# Interface mutations in a minibinder against a DUF3846 protein

The target was a DUF3846 domain-containing protein from unclassified Caudoviricetes.

Target sequence: MATQTALIIPADGSPVREVEYQDKDSYRTMSDGVGGTITTCPGFTMDAWANDDGFALALPLNVRVSQAVRAAYPYGIVGDVIIPKLTPTKRAKLTKMGLL

Starting binder sequence: MKIKKVKLIIPILILKDEEKKQYIVDIKLYVNKTLIKDDNPKGGQKVFTEKFRIPEGDPKFFEKVLGQVKELLKEGEKEVKKILN

Computed backbone of the complex, before any changes:
């Protein structure tokens, strides 16, 4: 049973935070992080999750994620975003994106 | 939980080229997948693009745009079937 770390990037501009979870709790952790059912958040080279109902729930624009992915997806990302299974490689990529 | 989910997102951007008296129409089809096997979610995305010009005042503007959306959906159909199978 492996312990993993995920990164949560809040839409409200509060500091990013890391959460630990077990592999067996992966879906629940991602779902809790976005506040609902998950969907692939576009524009990343790694798994990234956003709320699947973000527009219907009128979730706020995630300014820093929206800016970071704008070249690949210029339409805006709403709500909190969670990135699973952090590694040194993923951290380096996220730092280059301005998200760490 | 076992879910295979495909979300289709079709943004249509229309710009006016004032100099050439034309609309530039940029249509994308994002095929967005979320696969959940028990507690192990995996994601992915493929994009298909069509960009073209239509003269200002063309009475068939929306007919032409709709036709290109249909062609994009045909291009994406294989990817959708691959994800759901």
């Amino acid at each position: 049973m492996a312990t993993q770390t995920a990164l949560i990037i809040p839409a409200d501009g509060s500091p990013v935070r890391e959460v630990e979870y077990q592999d067996k709790d992966s879906y629940r952790t991602m779902s809790d992080g976005v506040g609902g059912t998950i969907t692939t958040c576009p524009g990343f080279t790694m798994d990234a999750w956003a709320n699947d109902d973000g527009f219907a729930l009128a979730l706020p624009l995630n300014v820093r994620v929206s800016q970071a992915v704008r070249a690949a997806y210029p339409y805006g990302i709403v709500g909190d975003v969670i990135i699973p299974k952090l590694t040194p490689t993923k951290r380096a990529k996220l730092t280059k994106m301005g998200l760490l | 939980m076992k879910i295979k989910k495909v979300k289709l997102i079709i943004p249509i951007l229309i710009l006016k080229d004032e100099e050439k008296k034309q609309y530039i129409v940029d249509i994308k089809l994002y095929v967005n997948k979320t696969l959940i096997k028990d507690d192990n979610p995996k994601g992915g995305q493929k994009v298909f693009t069509e960009k073209f010009r239509i003269p200002e005042g063309d009475p068939k503007f929306f007919e032409k745009v709709l036709g290109q959306v249909k062609e994009l959906l045909k291009e994406g159909e294989k990817e959708v079937k691959k994800i759901l199978n």

All structures and outcomes below were computed, and none was measured in an experiment.

## 1. K5→H/N32→L

Binder K5 formed a salt bridge with target D52 and hydrogen-bonded to the target's I38 backbone, while N32 hydrogen-bonded to target T39 and T40. The mutant's predicted grip tightened, and it became the template, the design on which further mutations were made. H5 hydrogen-bonded to target D52, L32 packed against target T40 and P42, and binder Q45 gained a bond to the target's G43 backbone. Nonpolar packing may have helped, although neither mutation was tested alone.

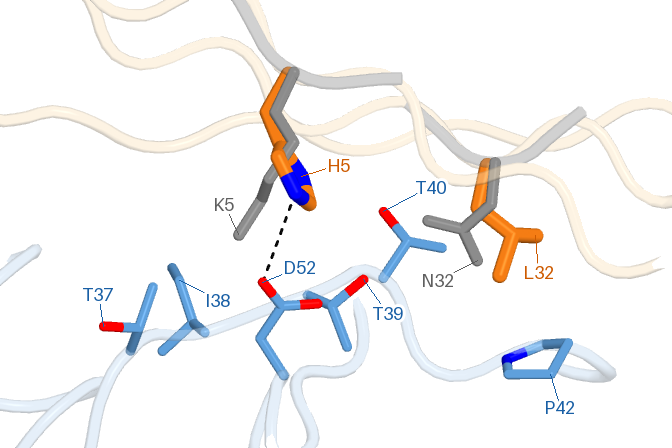
K5→H/N32→L near target T40, P42 and D52, with old side chains gray, new ones orange and target residues blue. Throughout, dashed lines are the polar contacts of just the one model drawn; the discussion ignores those that don't recur across predictions.

## 2. N40→Q/K42→R/G43→P

Binder N40 grazed target S26 and K85, K42 grazed target D47 and W49, and the G43 backbone hydrogen-bonded to target D47. Taking on these mutations brought a predicted loss of binding, so the template stood. Q40 bonded to target D23 and S26, and P43 lay against target T40, D47 and W49, but the D47 bond disappeared. Proline's rigid backbone, which lacks an amide hydrogen, may have been responsible.

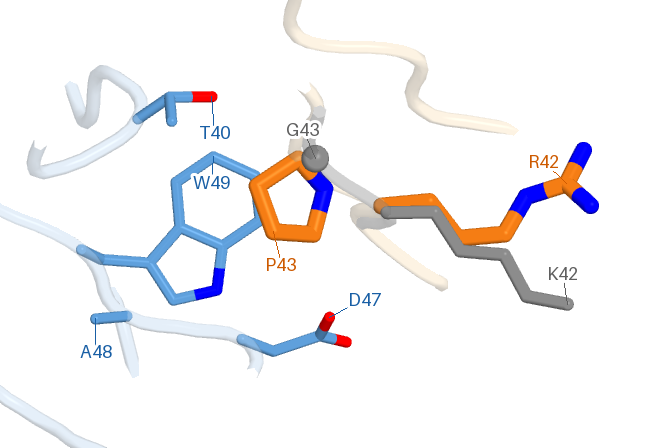
K42→R/G43→P beside target T40, D47 and W49.

## 3. P11→W/Y30→L/D39→V

Binder P11 rested on target Y75, and Y30 contacted target A72, Y73 and Y75. D39 shared a backbone hydrogen bond with target Y27. Predicted affinity fell steeply, and the mutant was discarded. It could not be placed reliably on the target; disrupted packing around the target's Y73 and Y75 was one possible cause.

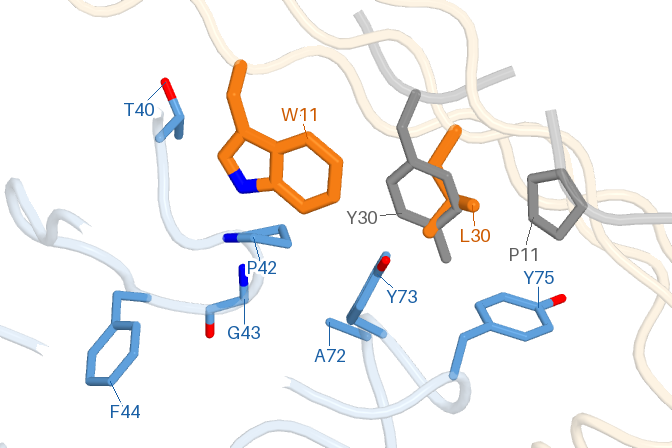
P11→W/Y30→L beside target A72, Y73 and Y75.

## 4. H5→K/L32→E/D58→Y

Binder H5 bonded to target D52, L32 covered target T40 and P42, and D58 made no lasting contact. What these mutations did was greatly reduce predicted binding, leaving the template unchanged. K5 recovered its original contacts, but E32 met only target T40, and binder T34 and Q45 lost hydrogen bonds. A carboxylate probably made a poor partner for the nonpolar ring of target P42.

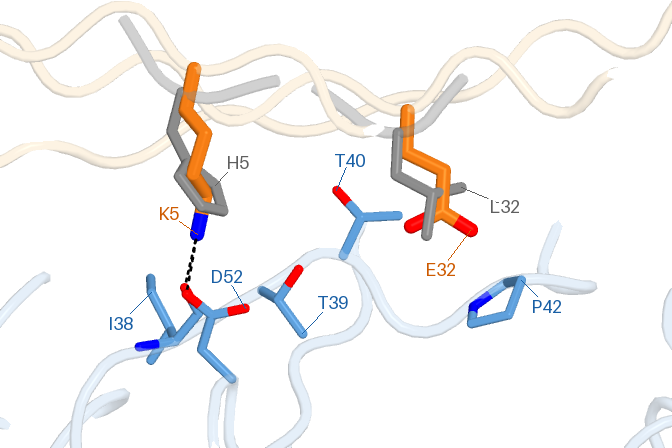
H5→K/L32→E beside target I38, T40, P42 and D52.

## 5. H5→L/I9→T

Binder H5 hydrogen-bonded to target D52, and I9 brushed target Y73. Against the template, the mutant's modelled binding was judged far worse, and it was dropped. Neither new residue held a contact, and binder L32 left target P42. Leucine's inability to hydrogen-bond through its side chain may have mattered, as may the smaller, more polar threonine.

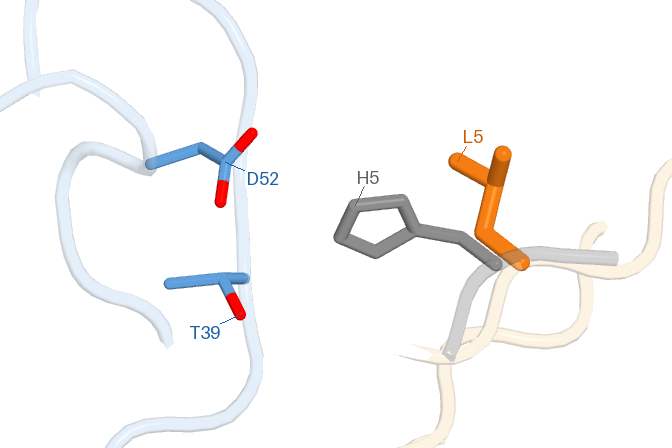
H5→L beside target T39 and D52.

## 6. K7→L/K42→E/Q45→K

Binder K7 formed a salt bridge with target D52, K42 skirted target D47 and W49, and Q45 engaged target P42 and G43. The complex was predicted to be far looser than with the template, which was retained. No dependable arrangement emerged. Removing a positive charge near one target aspartate and adding a negative charge near another plausibly contributed.

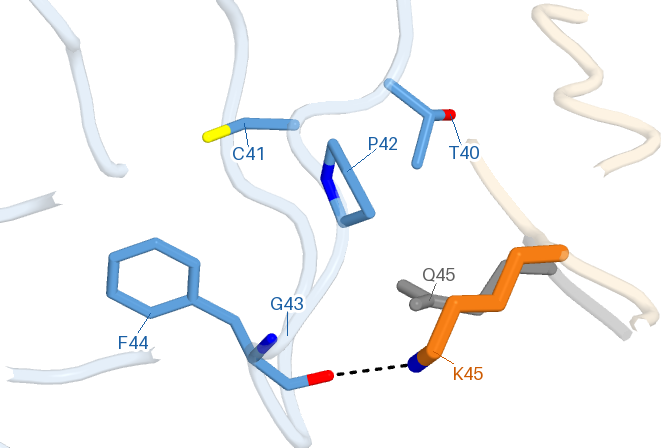
Q45→K beside target P42, G43 and F44.

## 7. Y30→L/P41→Y

Binder Y30 lay against target Y73 and Y75, while P41 nestled among target S26, Y27, I38 and W49. The mutant's predicted grip loosened greatly, and it was set aside. Its position on the target was uncertain, so the lost aromatic ring at 30 and crowding at 41 both remained possible explanations.

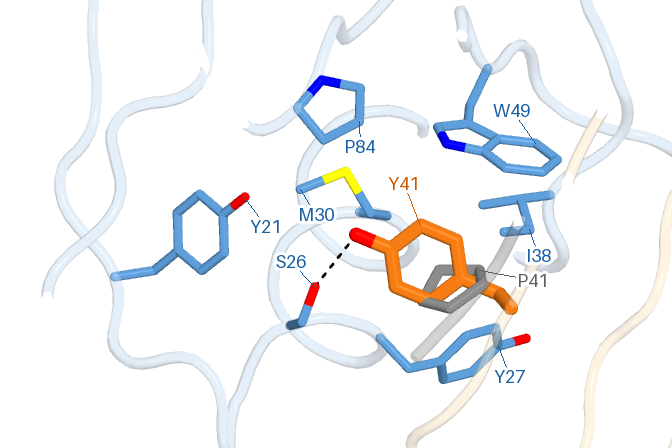
P41→Y among target S26, Y27, I38 and W49.

## 8. L32→I/K33→Q/P41→Y

Binder L32 touched target T40 and P42, the K33 backbone bonded to target T40, and P41 faced target Y27, I38 and W49. Adopting these mutations resulted in a large predicted loss of binding, and the template stayed. No reliable complex was obtained. The recurrence of P41→Y suggested that tyrosine was too bulky here, without proving it.

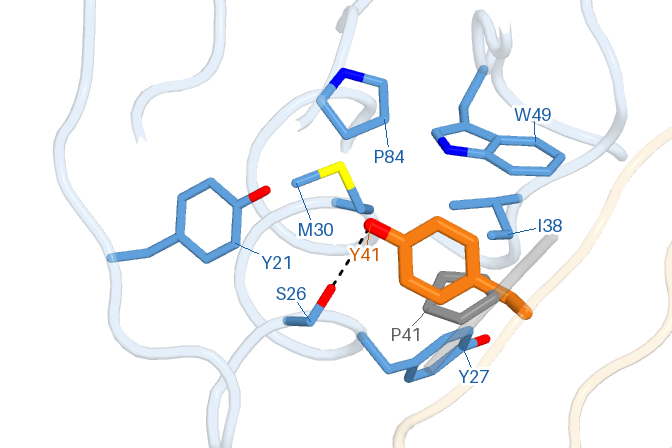
P41→Y with target Y27, M30, I38 and W49.

## 9. K7→E/L32→V/G43→A

Binder K7 paired with target D52, L32 lay on target T40 and P42, and G43 bonded to target D47. Computed affinity went sharply down, and the mutant was rejected. Its binding geometry was unresolved. Repulsion between E7 and target D52 was plausible, though either other mutation could have contributed.

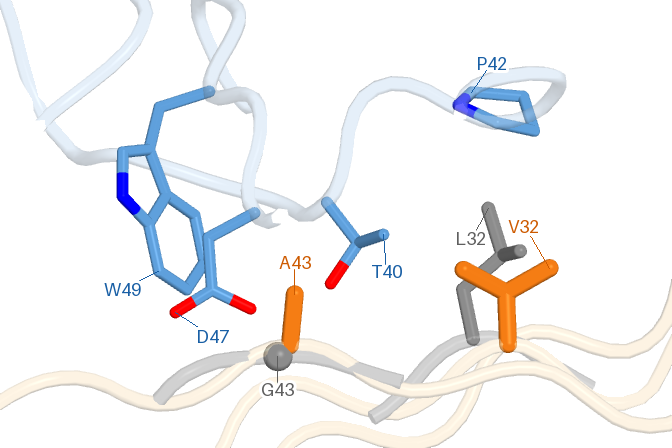
L32→V/G43→A beside target T40, P42, D47 and W49.

## 10. T34→H/D39→Y/G43→Y

Binder T34 packed against target I38 and W49 and bonded to the target's T40 backbone. The D39 and G43 backbones bonded to target Y27 and D47, respectively. The net effect was to cut predicted binding severely, so nothing was carried forward. No trustworthy placement was found, perhaps because rings could not fit where small residues had sat.

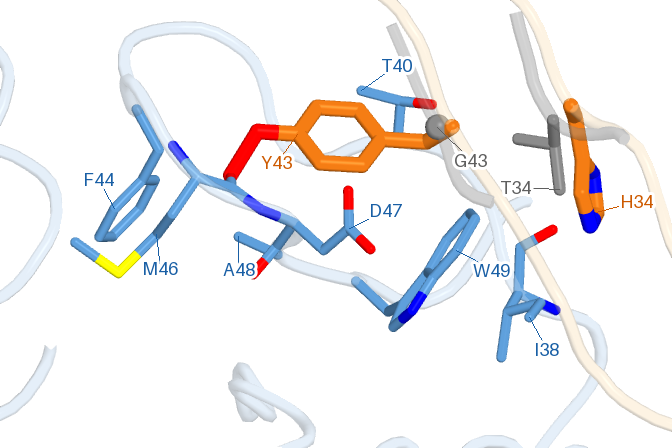
T34→H/G43→Y beside target I38, T40, D47 and W49.

## 11. I9→G/T34→Y

Binder I9 lightly contacted target Y73, and T34 met target I38, T40 and W49. Compared with the template, predicted binding was rated far poorer, and the mutant was abandoned. Its contacts could not be assigned with confidence. Tyrosine may have overfilled the threonine's site, or glycine may have destabilized the binder's first strand.

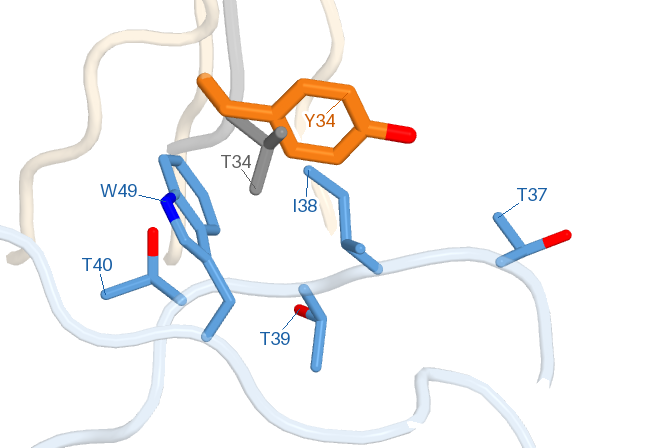
T34→Y beside target I38, T40 and W49.

## 12. K28→W/K42→Y/G43→V

Binder K28 grazed target Y75, K42 grazed target D47 and W49, and G43 bonded to target D47. The modelled complex was likely much looser, and the template was kept. No clear docking arrangement emerged. Every replacement of binder G43 so far had accompanied a decline, suggesting a need for glycine's small size or flexibility.

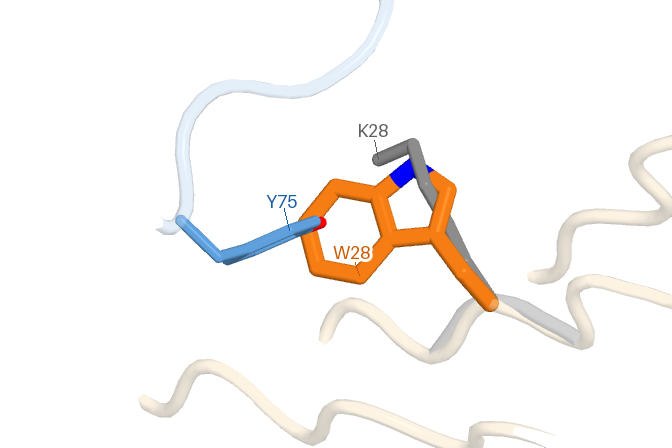
K28→W beside target Y75, with the mutant overlaid on the template's pose.

## 13. I3→R/K16→Y/P41→I

Binder I3 and K16 had no persistent contacts, whereas P41 sat among target S26, Y27, I38 and W49. The predicted grip tightened, and this mutant became the template. I41 kept the same partners, R3 brushed target Y27, and Y16 made no lasting contact. Binder T34 gained a bond to target T40, which binder L32 and G44 released, and D39 exchanged its bond with target Y27 for packing against target D23 and K24. Isoleucine may have filled the largely hydrophobic site better, but its contribution was not isolated.

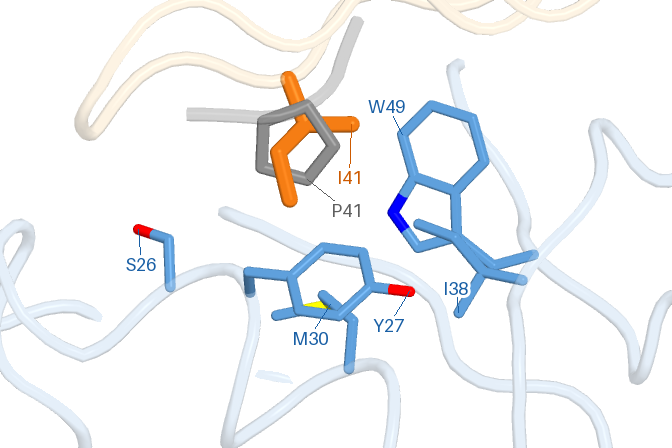
P41→I among target S26, Y27, M30, I38 and W49.

## 14. K7→E/L13→Q/L32→S

Binder K7 paired with target D52, L13 skimmed target Y75, and L32 rested on target P42. With these mutations, the expected result was a major loss of binding, so the new template stood. E7 only grazed target T39, Q13 still skimmed target Y75, and S32 held no contact. Losing both the salt bridge and the leucine's packing probably explained the decline.

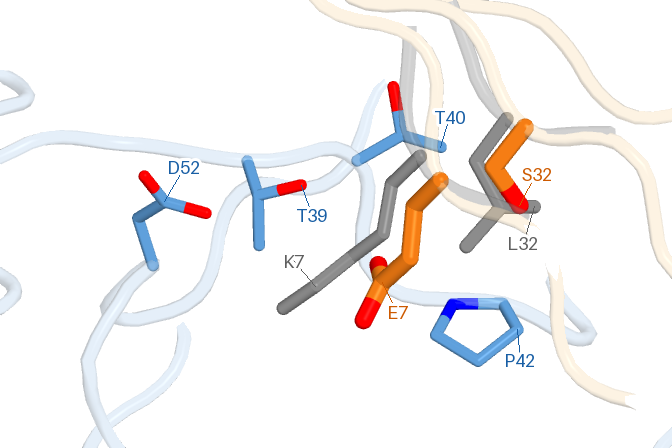
K7→E/L32→S beside target T39, T40, P42 and D52.

## 15. I41→P/G43→I/Q45→S

Binder I41 packed among target S26, Y27, I38 and W49, G43 bonded to target D47, and Q45 engaged target P42 and G43. Predicted affinity dropped markedly, and the mutant was not kept. It had no well-defined placement. Because earlier designs had accommodated P41, the mutations at 43 and 45 were the likelier causes of so large a fall.

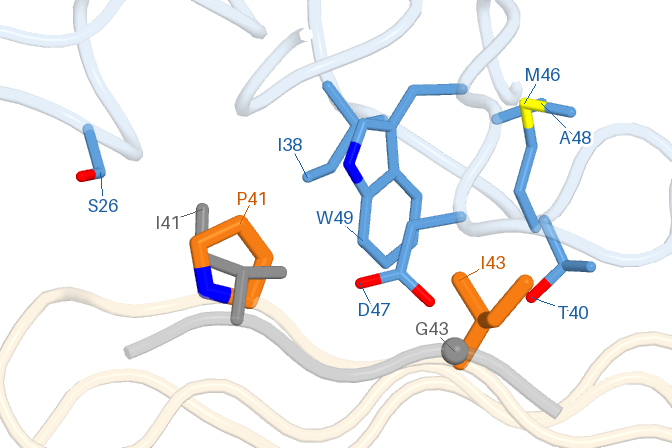
I41→P/G43→I beside target S26, I38, D47 and W49.

## 16. K7→E/L13→F

Binder K7 held target D52 through a salt bridge and a bond to its backbone, while L13 scarcely reached target Y75. In essence, the mutations greatly weakened predicted binding, and the template remained. E7 bonded to target T39 but lay near the like charge of target D52, and F13 made no stable contact. Binder H5 lost target D52, and T34 lost target I38 and W49. Charge repulsion was the likeliest cause, consistent with the other K7→E mutants.

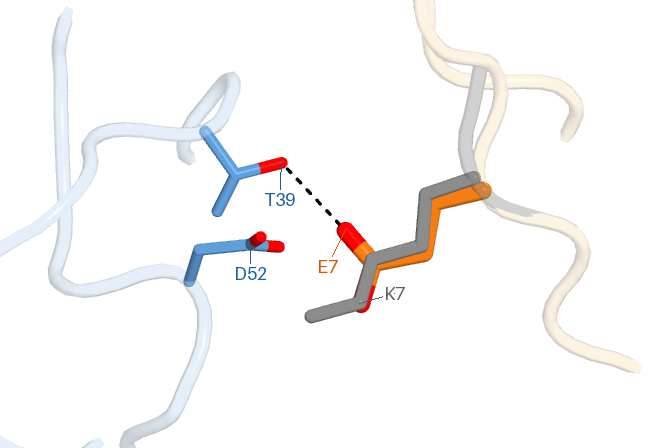
K7→E beside target T39 and D52.

## The resulting design

Mutant 13 was the best design, carrying I3→R/K5→H/K16→Y/N32→L/P41→I relative to the start. Its predicted binding was far better than the starting binder's, and its interface was modelled with confidence.

Final binder sequence: MKRKHVKLIIPILILYDEEKKQYIVDIKLYVLKTLIKDDNIKGGQKVFTEKFRIPEGDPKFFEKVLGQVKELLKEGEKEVKKILN

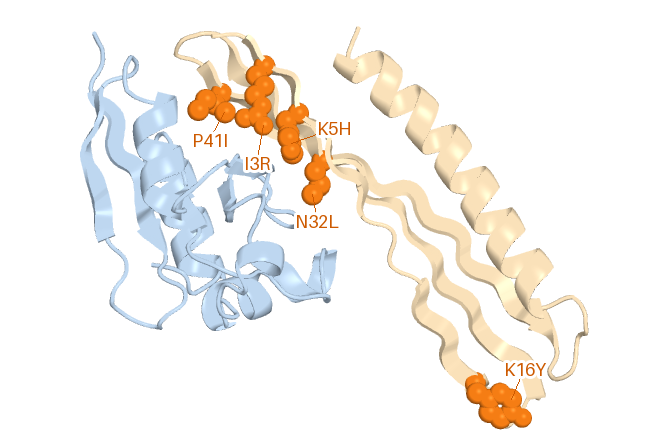
The final complex, with the target pale blue, the binder pale orange and side chains differing from the start as orange spheres.

Because mutations always came in groups, the preferences of individual positions were inferred. The predictions favored a positive lysine at binder position 7 and a hydrogen-bonding histidine at 5, both facing target D52. They favored leucine at 32 against target P42, isoleucine at 41 among target Y27, I38 and W49, and a compact threonine at 34 that could both pack and bond to target T40. They also favored keeping aromatic Y30 against target Y73 and Y75, glycine at 43 beside target D47, and polar Q45 by target P42 and G43. They disfavored acidic residues at binder positions 7 and 32, loss of the polar group at 5, bulky rings at 34 or 41, and every side chain tried at 43.